Fitting an antibody Fv to a Collinsella HicA family toxin

A binder that covers carboxylate groups must replace the hydrogen bonds they made with water, while also fitting the nonpolar surface around them. The site on this type II toxin-antitoxin system HicA family toxin from Collinsella posed that problem, with glutamates and hydrophobic side chains sharing one helix.

Target sequence: MPLSYQELIEEIFAHGGTFVRHGRSHDQYASASGEPIWVPRHRGDAPKGLERKVFKQLRLGEQGLRRVK

Starting Fv: VH: EVQLVQSGAEVKKPGESLKISCKGSGYSFTRSWIGWVRQMPGKGLEWMGIIYLRYSTKRYSPSFQGQVTISADKSITTAYLQWSSLKASDTAMYYCARVRITRGIDYWGQGTLVTVSS VL: DIVMTQTPLSSPVTLGQPASISCRSSQSLVGGGNKNYLSWLQQRPGQPPRLLIYDASTRASGVPDRFSGSGAGTDFTLKISRVEAEDVGVYYCMQYIQIPFTFGGGTKVEIK

Predicted structure:
């Protein structure tokens, strides 16, 4: 089941992420460890590849937080 | 269709514990947060914190960190607000609200009045 | 934390006349999707708050069109074009661009 772009953003925040800034075609978020996560400004469902990439970044950010400080 | 139903009013003494509840019903709770808002008598609204029901991930407002506990049971779409030791200054109306980070607050519970008197 | 400053604190209005409420944020509320992450809430006497406006200018379902929101960035306005008796209450702005969310101090609208 693909996530919408909005649901993907909800997941970013649910894993300790934050909004950083908007760019020209993408919005920048950060993982819990501060790593940048770029999300295209689109409506509807997020591509499966983007979903996988973002969740990988979220899991790594949480792991990195435990090892740093 | 979407409803947030809170537990009933409470009258307590200082030092007692308390756990109040907010049960969501309707279709849209899968990827949303439940937030808690305090309103002291005659005062404005104060954000306390939120919880993401799917993972029980919680984020507190700094002034409430360590003062209350927010928790959830996603199997019954219920969020909780809990004090281990109430103070008279905890006397207030407490609202729960459905939150989506990308949309804000779209539904409010009816409120739970908590009265703490010595 | 983002500070939300609301004016006026009280707005006594003659029935049928307009009311205007201002909200200013200490930081820009432009966020993801190039949207303004600002809501307006209404709290009638003895009732829970209710959502009026989100994304600065979008009316929530069931909200009469006499309510309108405008502004961007750090300056926002709620207008009631013709105040009715049922509009008495306290109005709050709220930012939801970052956690913790924060509210303005409220504006009491009352009939004079």
């Amino acid at each position: 089941m693909p996530l919408s772009y909005q649901e993907l953003i909800e997941e970013i925040f649910a894993h300790g992420g934050t909004f950083v800034r908007h760019g020209r075609s993408h919005d920048q978020y950060a993982s819990a460890s501060g790593e940048p996560i770029w999300v295209p400004r689109h409506r509807g469902d997020a591509p499966k590849g983007l979903e996988r990439k973002v969740f990988k970044q979220l899991r790594l950010g949480e792991q990195g937080l435990r090892r740093v400080k | 269709e979407v409803q947030l139903v809170q537990s009933g009013a409470e009258v307590k003494k200082p030092g007692e514990s308390l756990k109040i509840s907010c049960k969501g019903s309707g279709y849209s709770f899968t990827r949303s947060w439940i937030g808690w808002v305090r309103q002291m008598p005659g005062k404005g609204l104060e954000w306390m914190g939120i919880i993401y029901l799917r993972y029980s991930t919680k984020r507190y407002s700094p002034s409430f960190q360590g003062q209350v506990t927010i928790s959830a049971d996603k199997s019954i779409t219920t969020a909780y607000l809990q004090w281990s030791s109430l103070k008279a200054s905890d006397t207030a109306m407490y609202y729960c609200a459905r939150v989506r980070i990308t949309r804000g607050i779209d539904y409010w519970g009816q409120g739970t009045l908590v009265t703490v008197s010595s | 934390d983002i500070v939300m400053t609301q004016t006026p604190l009280s707005s006594p209005v003659t029935l049928g006349q307009p009311a205007s409420i201002s909200c200013r944020s200490s930081q820009s509320l432009v966020g993801g999707g190039n949207k303004n992450y600002l809501s307006w809430l209404q709290q009638r006497p003895g009732q829970p708050p209710r959502l009026l406006i989100y994304d600065a200018s979008t009316r929530a379902s069931g909200v009469p069109d006499r309510f309108s929101g405008s502004g961007a960035g750090t300056d926002f306005t709620l207008k009631i074009s013709r105040v009715e008796a049922e509009d008495v209450g306290v109005y709050y702005c709220m930012q939801y661009i970052q956690i913790p969310f924060t509210f303005g101090g409220g504006t009491k609208v009352e009939i004079k």

Binder residues carry HC for heavy chain or LC for light chain and are numbered sequentially along each chain; residues without a prefix belong to the target. All structures were computed, and each mutation's effect was inferred from the predicted interface rather than measured.

In the starting model, HC W33, HC I101 and HC T102 hydrogen-bonded to E10. The adjacent E11 formed a salt bridge with HC R31 and hydrogen bonds with HC Y52 and HC Y55, while the light chain reached H22 and D27. Each variant was made from and compared with the reference, the best design up to that point.

1. LC G32V with LC G33W gave a large predicted loss. In CDR-L1, LC G32 had grazed F19, D27 and Y29, and the LC G33 backbone had hydrogen-bonded to D27. The variant could not be placed reliably. Added bulk or lost glycine flexibility may have disturbed the loop, but neither mutation could be blamed separately.

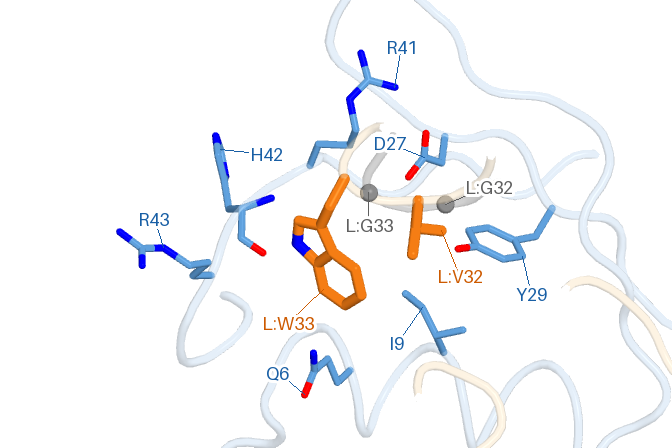
LC G32V and LC G33W laid onto the earlier pose near D27 and Y29, with old side chains gray, new ones orange and target residues blue. Dashes in these pictures mark polar contacts in a single prediction; the text goes by what most predictions agree on, which may be fewer bonds.

2. HC Y52L and HC I101H together were predicted to destabilize the complex. HC Y52 had bonded to E11 and rested on A14, while HC I101 lay against E10 and F13. No dependable pose emerged, but losing a hydroxyl at E11 and putting a polar ring beside F13 were both plausible costs.

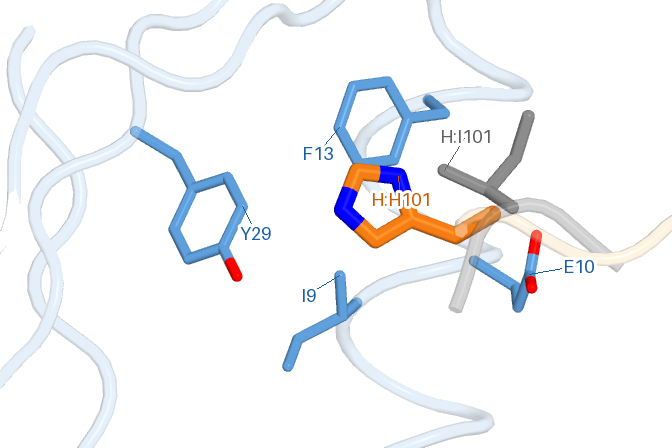
HC I101H with target I9, E10, F13 and Y29.

3. HC F29S was predicted to be tolerated, and the reference stayed unchanged. This CDR-H1 phenylalanine had made no steady target contact, and serine only brushed E7. Elsewhere, HC T102 lost its side-chain hydrogen bond to E10 without evident penalty.

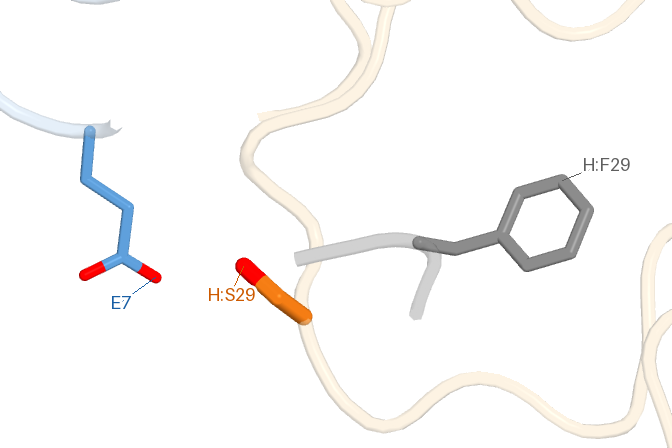
HC F29S near target E7, with the old binder laid onto the new pose.

4. LC V30Y produced a predicted gain and entered the reference. Like valine, tyrosine packed against H22 on a target strand, and LC N34 gained a hydrogen bond to the same histidine. The aromatic ring may have offered the imidazole a broader surface or helped position the surrounding loop.

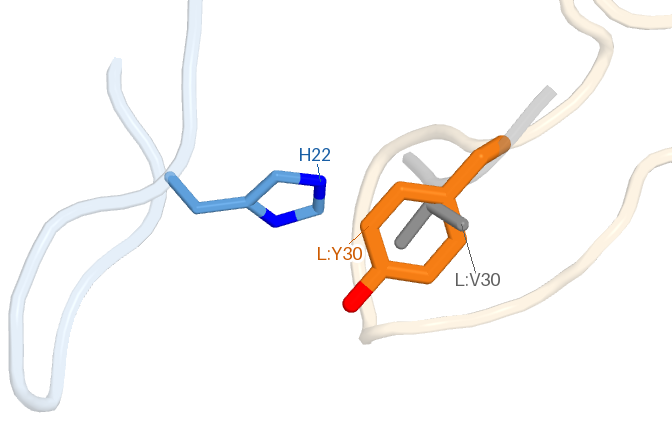
LC V30Y beside target H22.

5. Pairing HC T57K with HC T102S was predicted to be damaging. The lysine exchanged a hydrogen bond to the A14 backbone for a salt bridge with E62. HC T102 had packed against Q6 and I9 and bonded to E10 through backbone and side chain, whereas serine merely skimmed Q6 and E10. The new charge pair apparently could not repay the contacts lost.

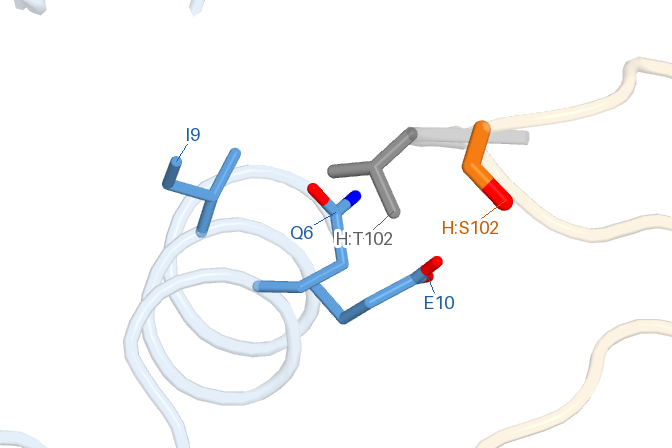
HC T102S with target Q6, I9 and E10.

6. A large predicted loss followed HC Y55E with LC G31H. HC Y55 had bonded to E11 and covered E11, A14 and H15, and the LC G31 backbone had bonded to H22. The new pose was uncertain. A carboxylate near E11 could have been repelled, although replacing the glycine may also have mattered.

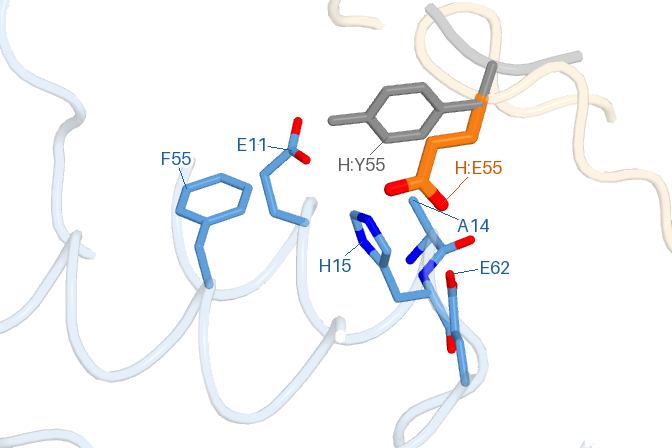
HC Y55E laid onto the earlier pose near target E11, A14 and H15.

7. HC R31K combined with LC G31S was predicted to be strongly damaging. The arginine had paired with E11 while lying against L3, E7 and E11, and the glycine had bonded to H22. Without a trustworthy pose, the cause remained open. Lysine kept the charge but lacked the flat guanidinium group, and serine may have restricted the loop.

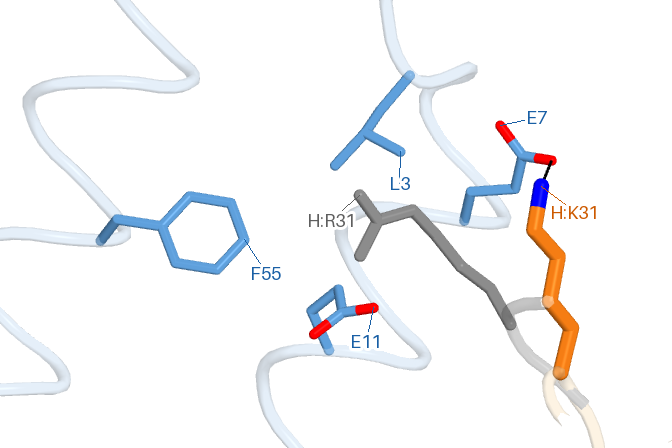
HC R31K with target L3, E7, E11 and F55.

8. HC R31H and HC Y55S were predicted to destabilize the complex greatly. Histidine kept only the packing against E7, serine made no lasting contact, and the pose shifted. E11 thus lost both a salt bridge and a hydrogen bond, a likely reason for the size of the effect.

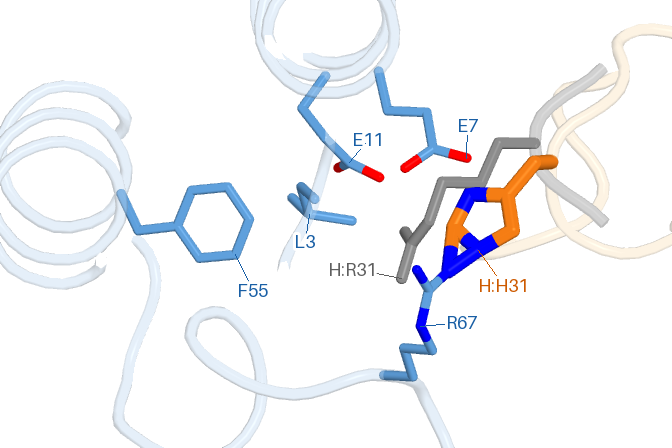
HC R31H with target L3, E7 and E11.

9. HC I101L alone brought a large predicted loss. Leucine still touched E10 and F13, but its backbone no longer bonded to E10. The bonds to E10 from HC W33 and the HC T102 backbone also disappeared, as did HC R31 packing against E7. Moving a side-chain branch seemed enough to unsettle the donors around this glutamate.

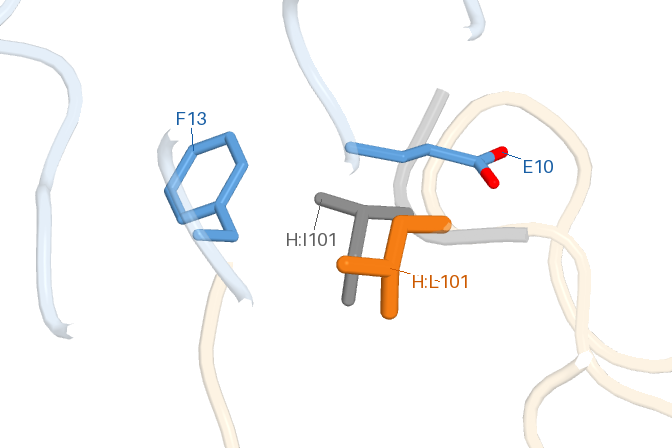
HC I101L beside target E10 and F13.

10. HC W33F with HC R100K was predicted to be highly damaging. Phenylalanine preserved the packing against F13 and A14 but had no indole NH to donate to E10. Lysine, like the arginine before it, only grazed E10. HC T102 also lost its bonds to E10 and its contact with I9. The missing indole was a plausible cause, though it was not tested alone.

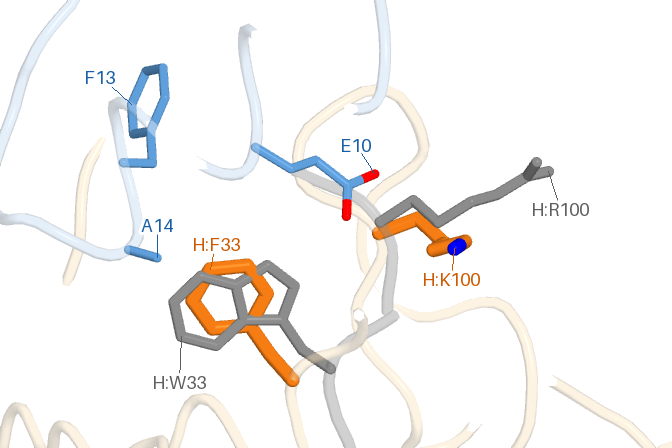
HC W33F and HC R100K with target E10, F13 and A14.

11. HC I101M and LC Y37R were predicted to be advantageous, and both were carried forward. Methionine packed against E10 and F13 and, unlike leucine, kept the backbone bond to E10, perhaps because its flexible chain could adapt. Neither residue at LC position 37 contacted the target steadily, and LC N34 lost its bond to H22. The contacts did not explain the gain.

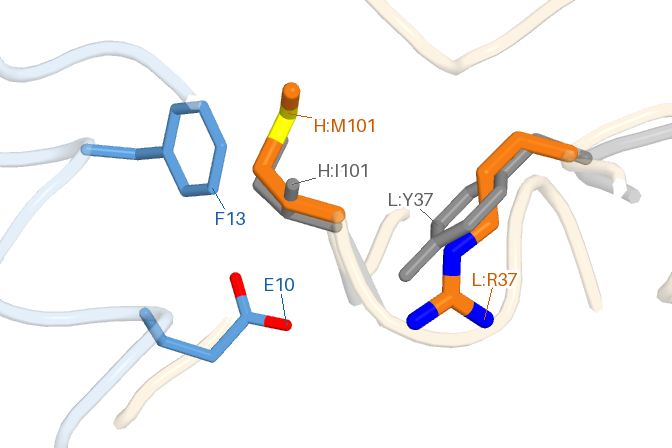
HC I101M and LC Y37R with target E10 and F13.

12. HC S56G was predicted to be neutral and was not retained. Neither serine nor glycine engaged the target steadily at this CDR-H2 position, despite sitting next to HC Y55.

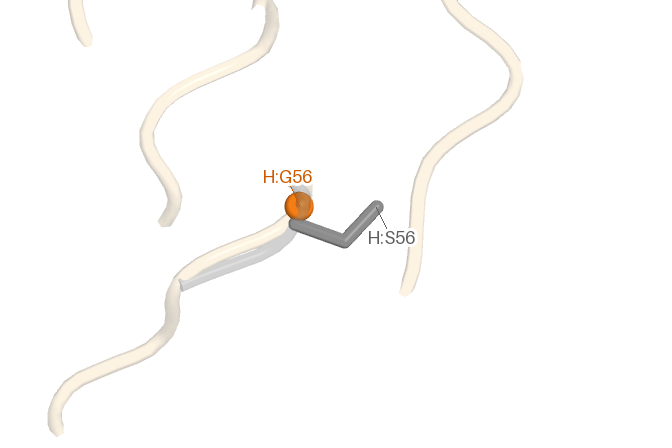
HC S56G, with no target residue close enough to be drawn.

13. For HC Y55S with HC M101W, the result was a large predicted loss. No reliable placement was found. Serine removed the phenolic ring that had met E11, A14 and H15, while tryptophan may have been too large for methionine's place against E10 and F13.

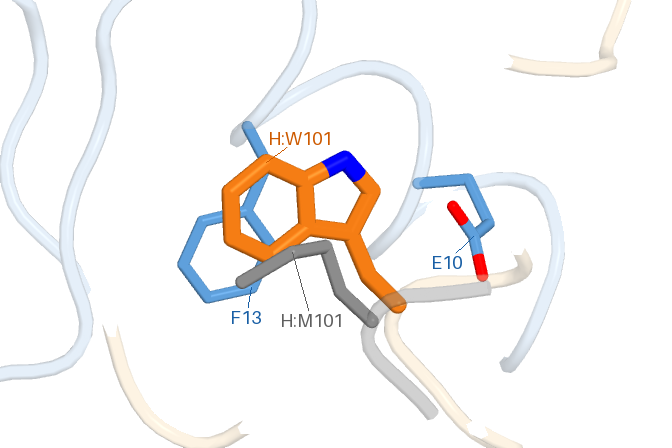
HC M101W beside target E10 and F13.

14. LC Y30L and LC G31A were predicted to destabilize the complex. Both positions kept their contacts with H22, but the bonds from LC G33 to D27 and from the HC T102 side chain to E10 were lost, along with HC R100 packing against E10. HC T57 gained a bond to the A14 backbone, and HC R59 gained contacts with G16 and G17. The pattern suggested an unfavorable adjustment spreading across both chains.

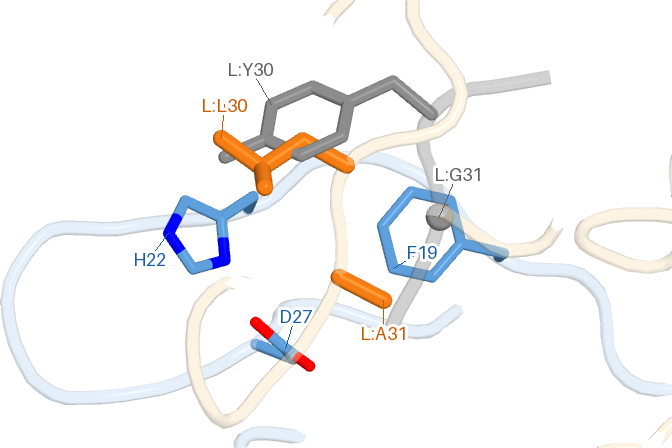
LC Y30L and LC G31A with target F19, H22 and D27.

15. HC R54N with LC G33T was predicted to be tolerated, leaving the reference as it was. Asparagine, like arginine, scarcely reached E11. Threonine preserved the backbone bond to D27, so this bond did not require glycine in the model.

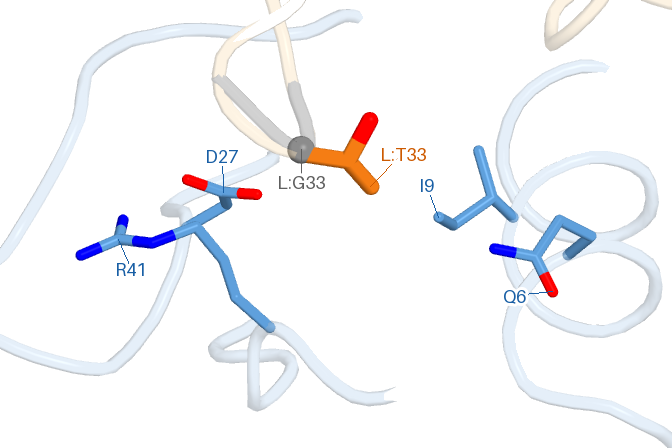
LC G33T with target Q6, I9, D27 and R41.

16. HC F29S together with LC G33Q was predicted to stabilize the complex, and the pair joined the reference. Serine again brushed E7, while glutamine kept the backbone bond to D27 and added packing against I9. Because HC F29S alone had been neutral, glutamine was the likelier contributor, although that earlier test used a different reference. HC R31 lost its packing against E11 but kept the salt bridge.

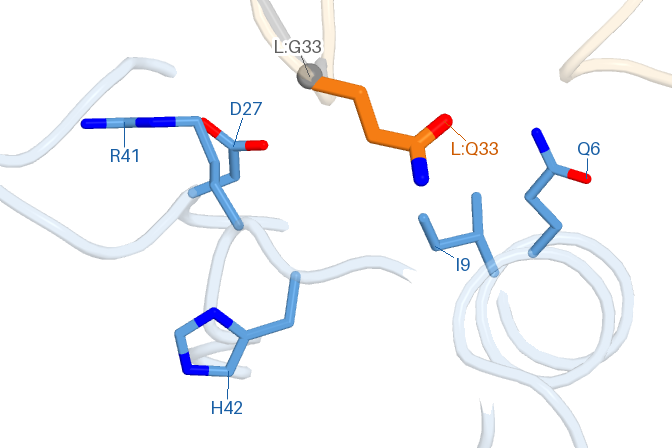
LC G33Q with target Q6, I9 and D27.

17. HC T102I made little predicted difference and was not adopted. Isoleucine retained the packing against Q6 and I9 and the backbone bond to E10, giving up only the hydroxyl's bond. Together with the serine in variant 5, this suggested that filling the space mattered more here than supplying a hydroxyl.

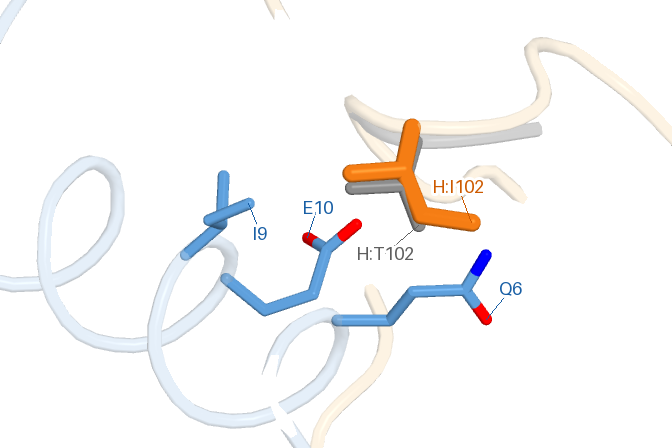
HC T102I with target Q6, I9 and E10.

The best design was variant 16, carrying HC F29S, HC I101M, LC V30Y, LC G33Q and LC Y37R. It showed a large predicted gain over the start and a confidently modelled interface.

Final Fv: VH: EVQLVQSGAEVKKPGESLKISCKGSGYSSTRSWIGWVRQMPGKGLEWMGIIYLRYSTKRYSPSFQGQVTISADKSITTAYLQWSSLKASDTAMYYCARVRMTRGIDYWGQGTLVTVSS VL: DIVMTQTPLSSPVTLGQPASISCRSSQSLYGGQNKNRLSWLQQRPGQPPRLLIYDASTRASGVPDRFSGSGAGTDFTLKISRVEAEDVGVYYCMQYIQIPFTFGGGTKVEIK

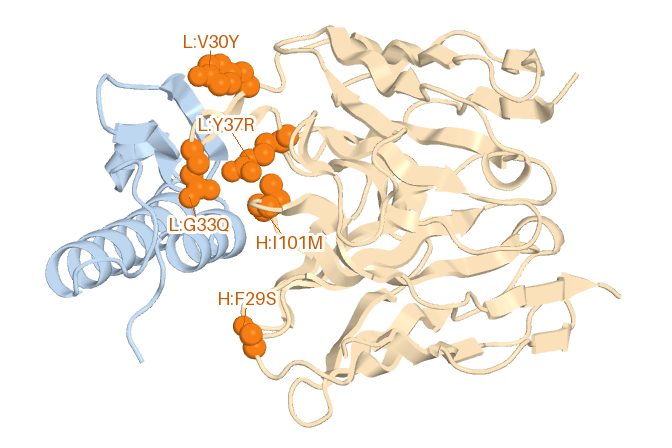
The whole final complex, with the target pale blue, the binder pale orange and side chains that differ from the start as orange spheres.

The predictions favored a binder that surrounded E10 and E11 with hydrogen-bond donors while covering the nonpolar surface beside them. E10 was served by the HC W33 indole and the backbones of HC positions 101 and 102. Methionine or isoleucine suited the first of these positions, against F13, and threonine or isoleucine suited the second, against Q6 and I9. E11 was served by arginine at HC position 31 and tyrosines at HC positions 52 and 55. In CDR-L1, the favored arrangement placed LC Y30 against H22 and LC Q33 against I9 and D27, with glycines between them.

The clearest change to avoid was leucine at HC position 101. The predictions also disfavored variants that put aromatic rings there, altered the side chains bonding to E11, removed the HC W33 indole or replaced LC G31 or LC G32, although each of those changes was tested only alongside another mutation.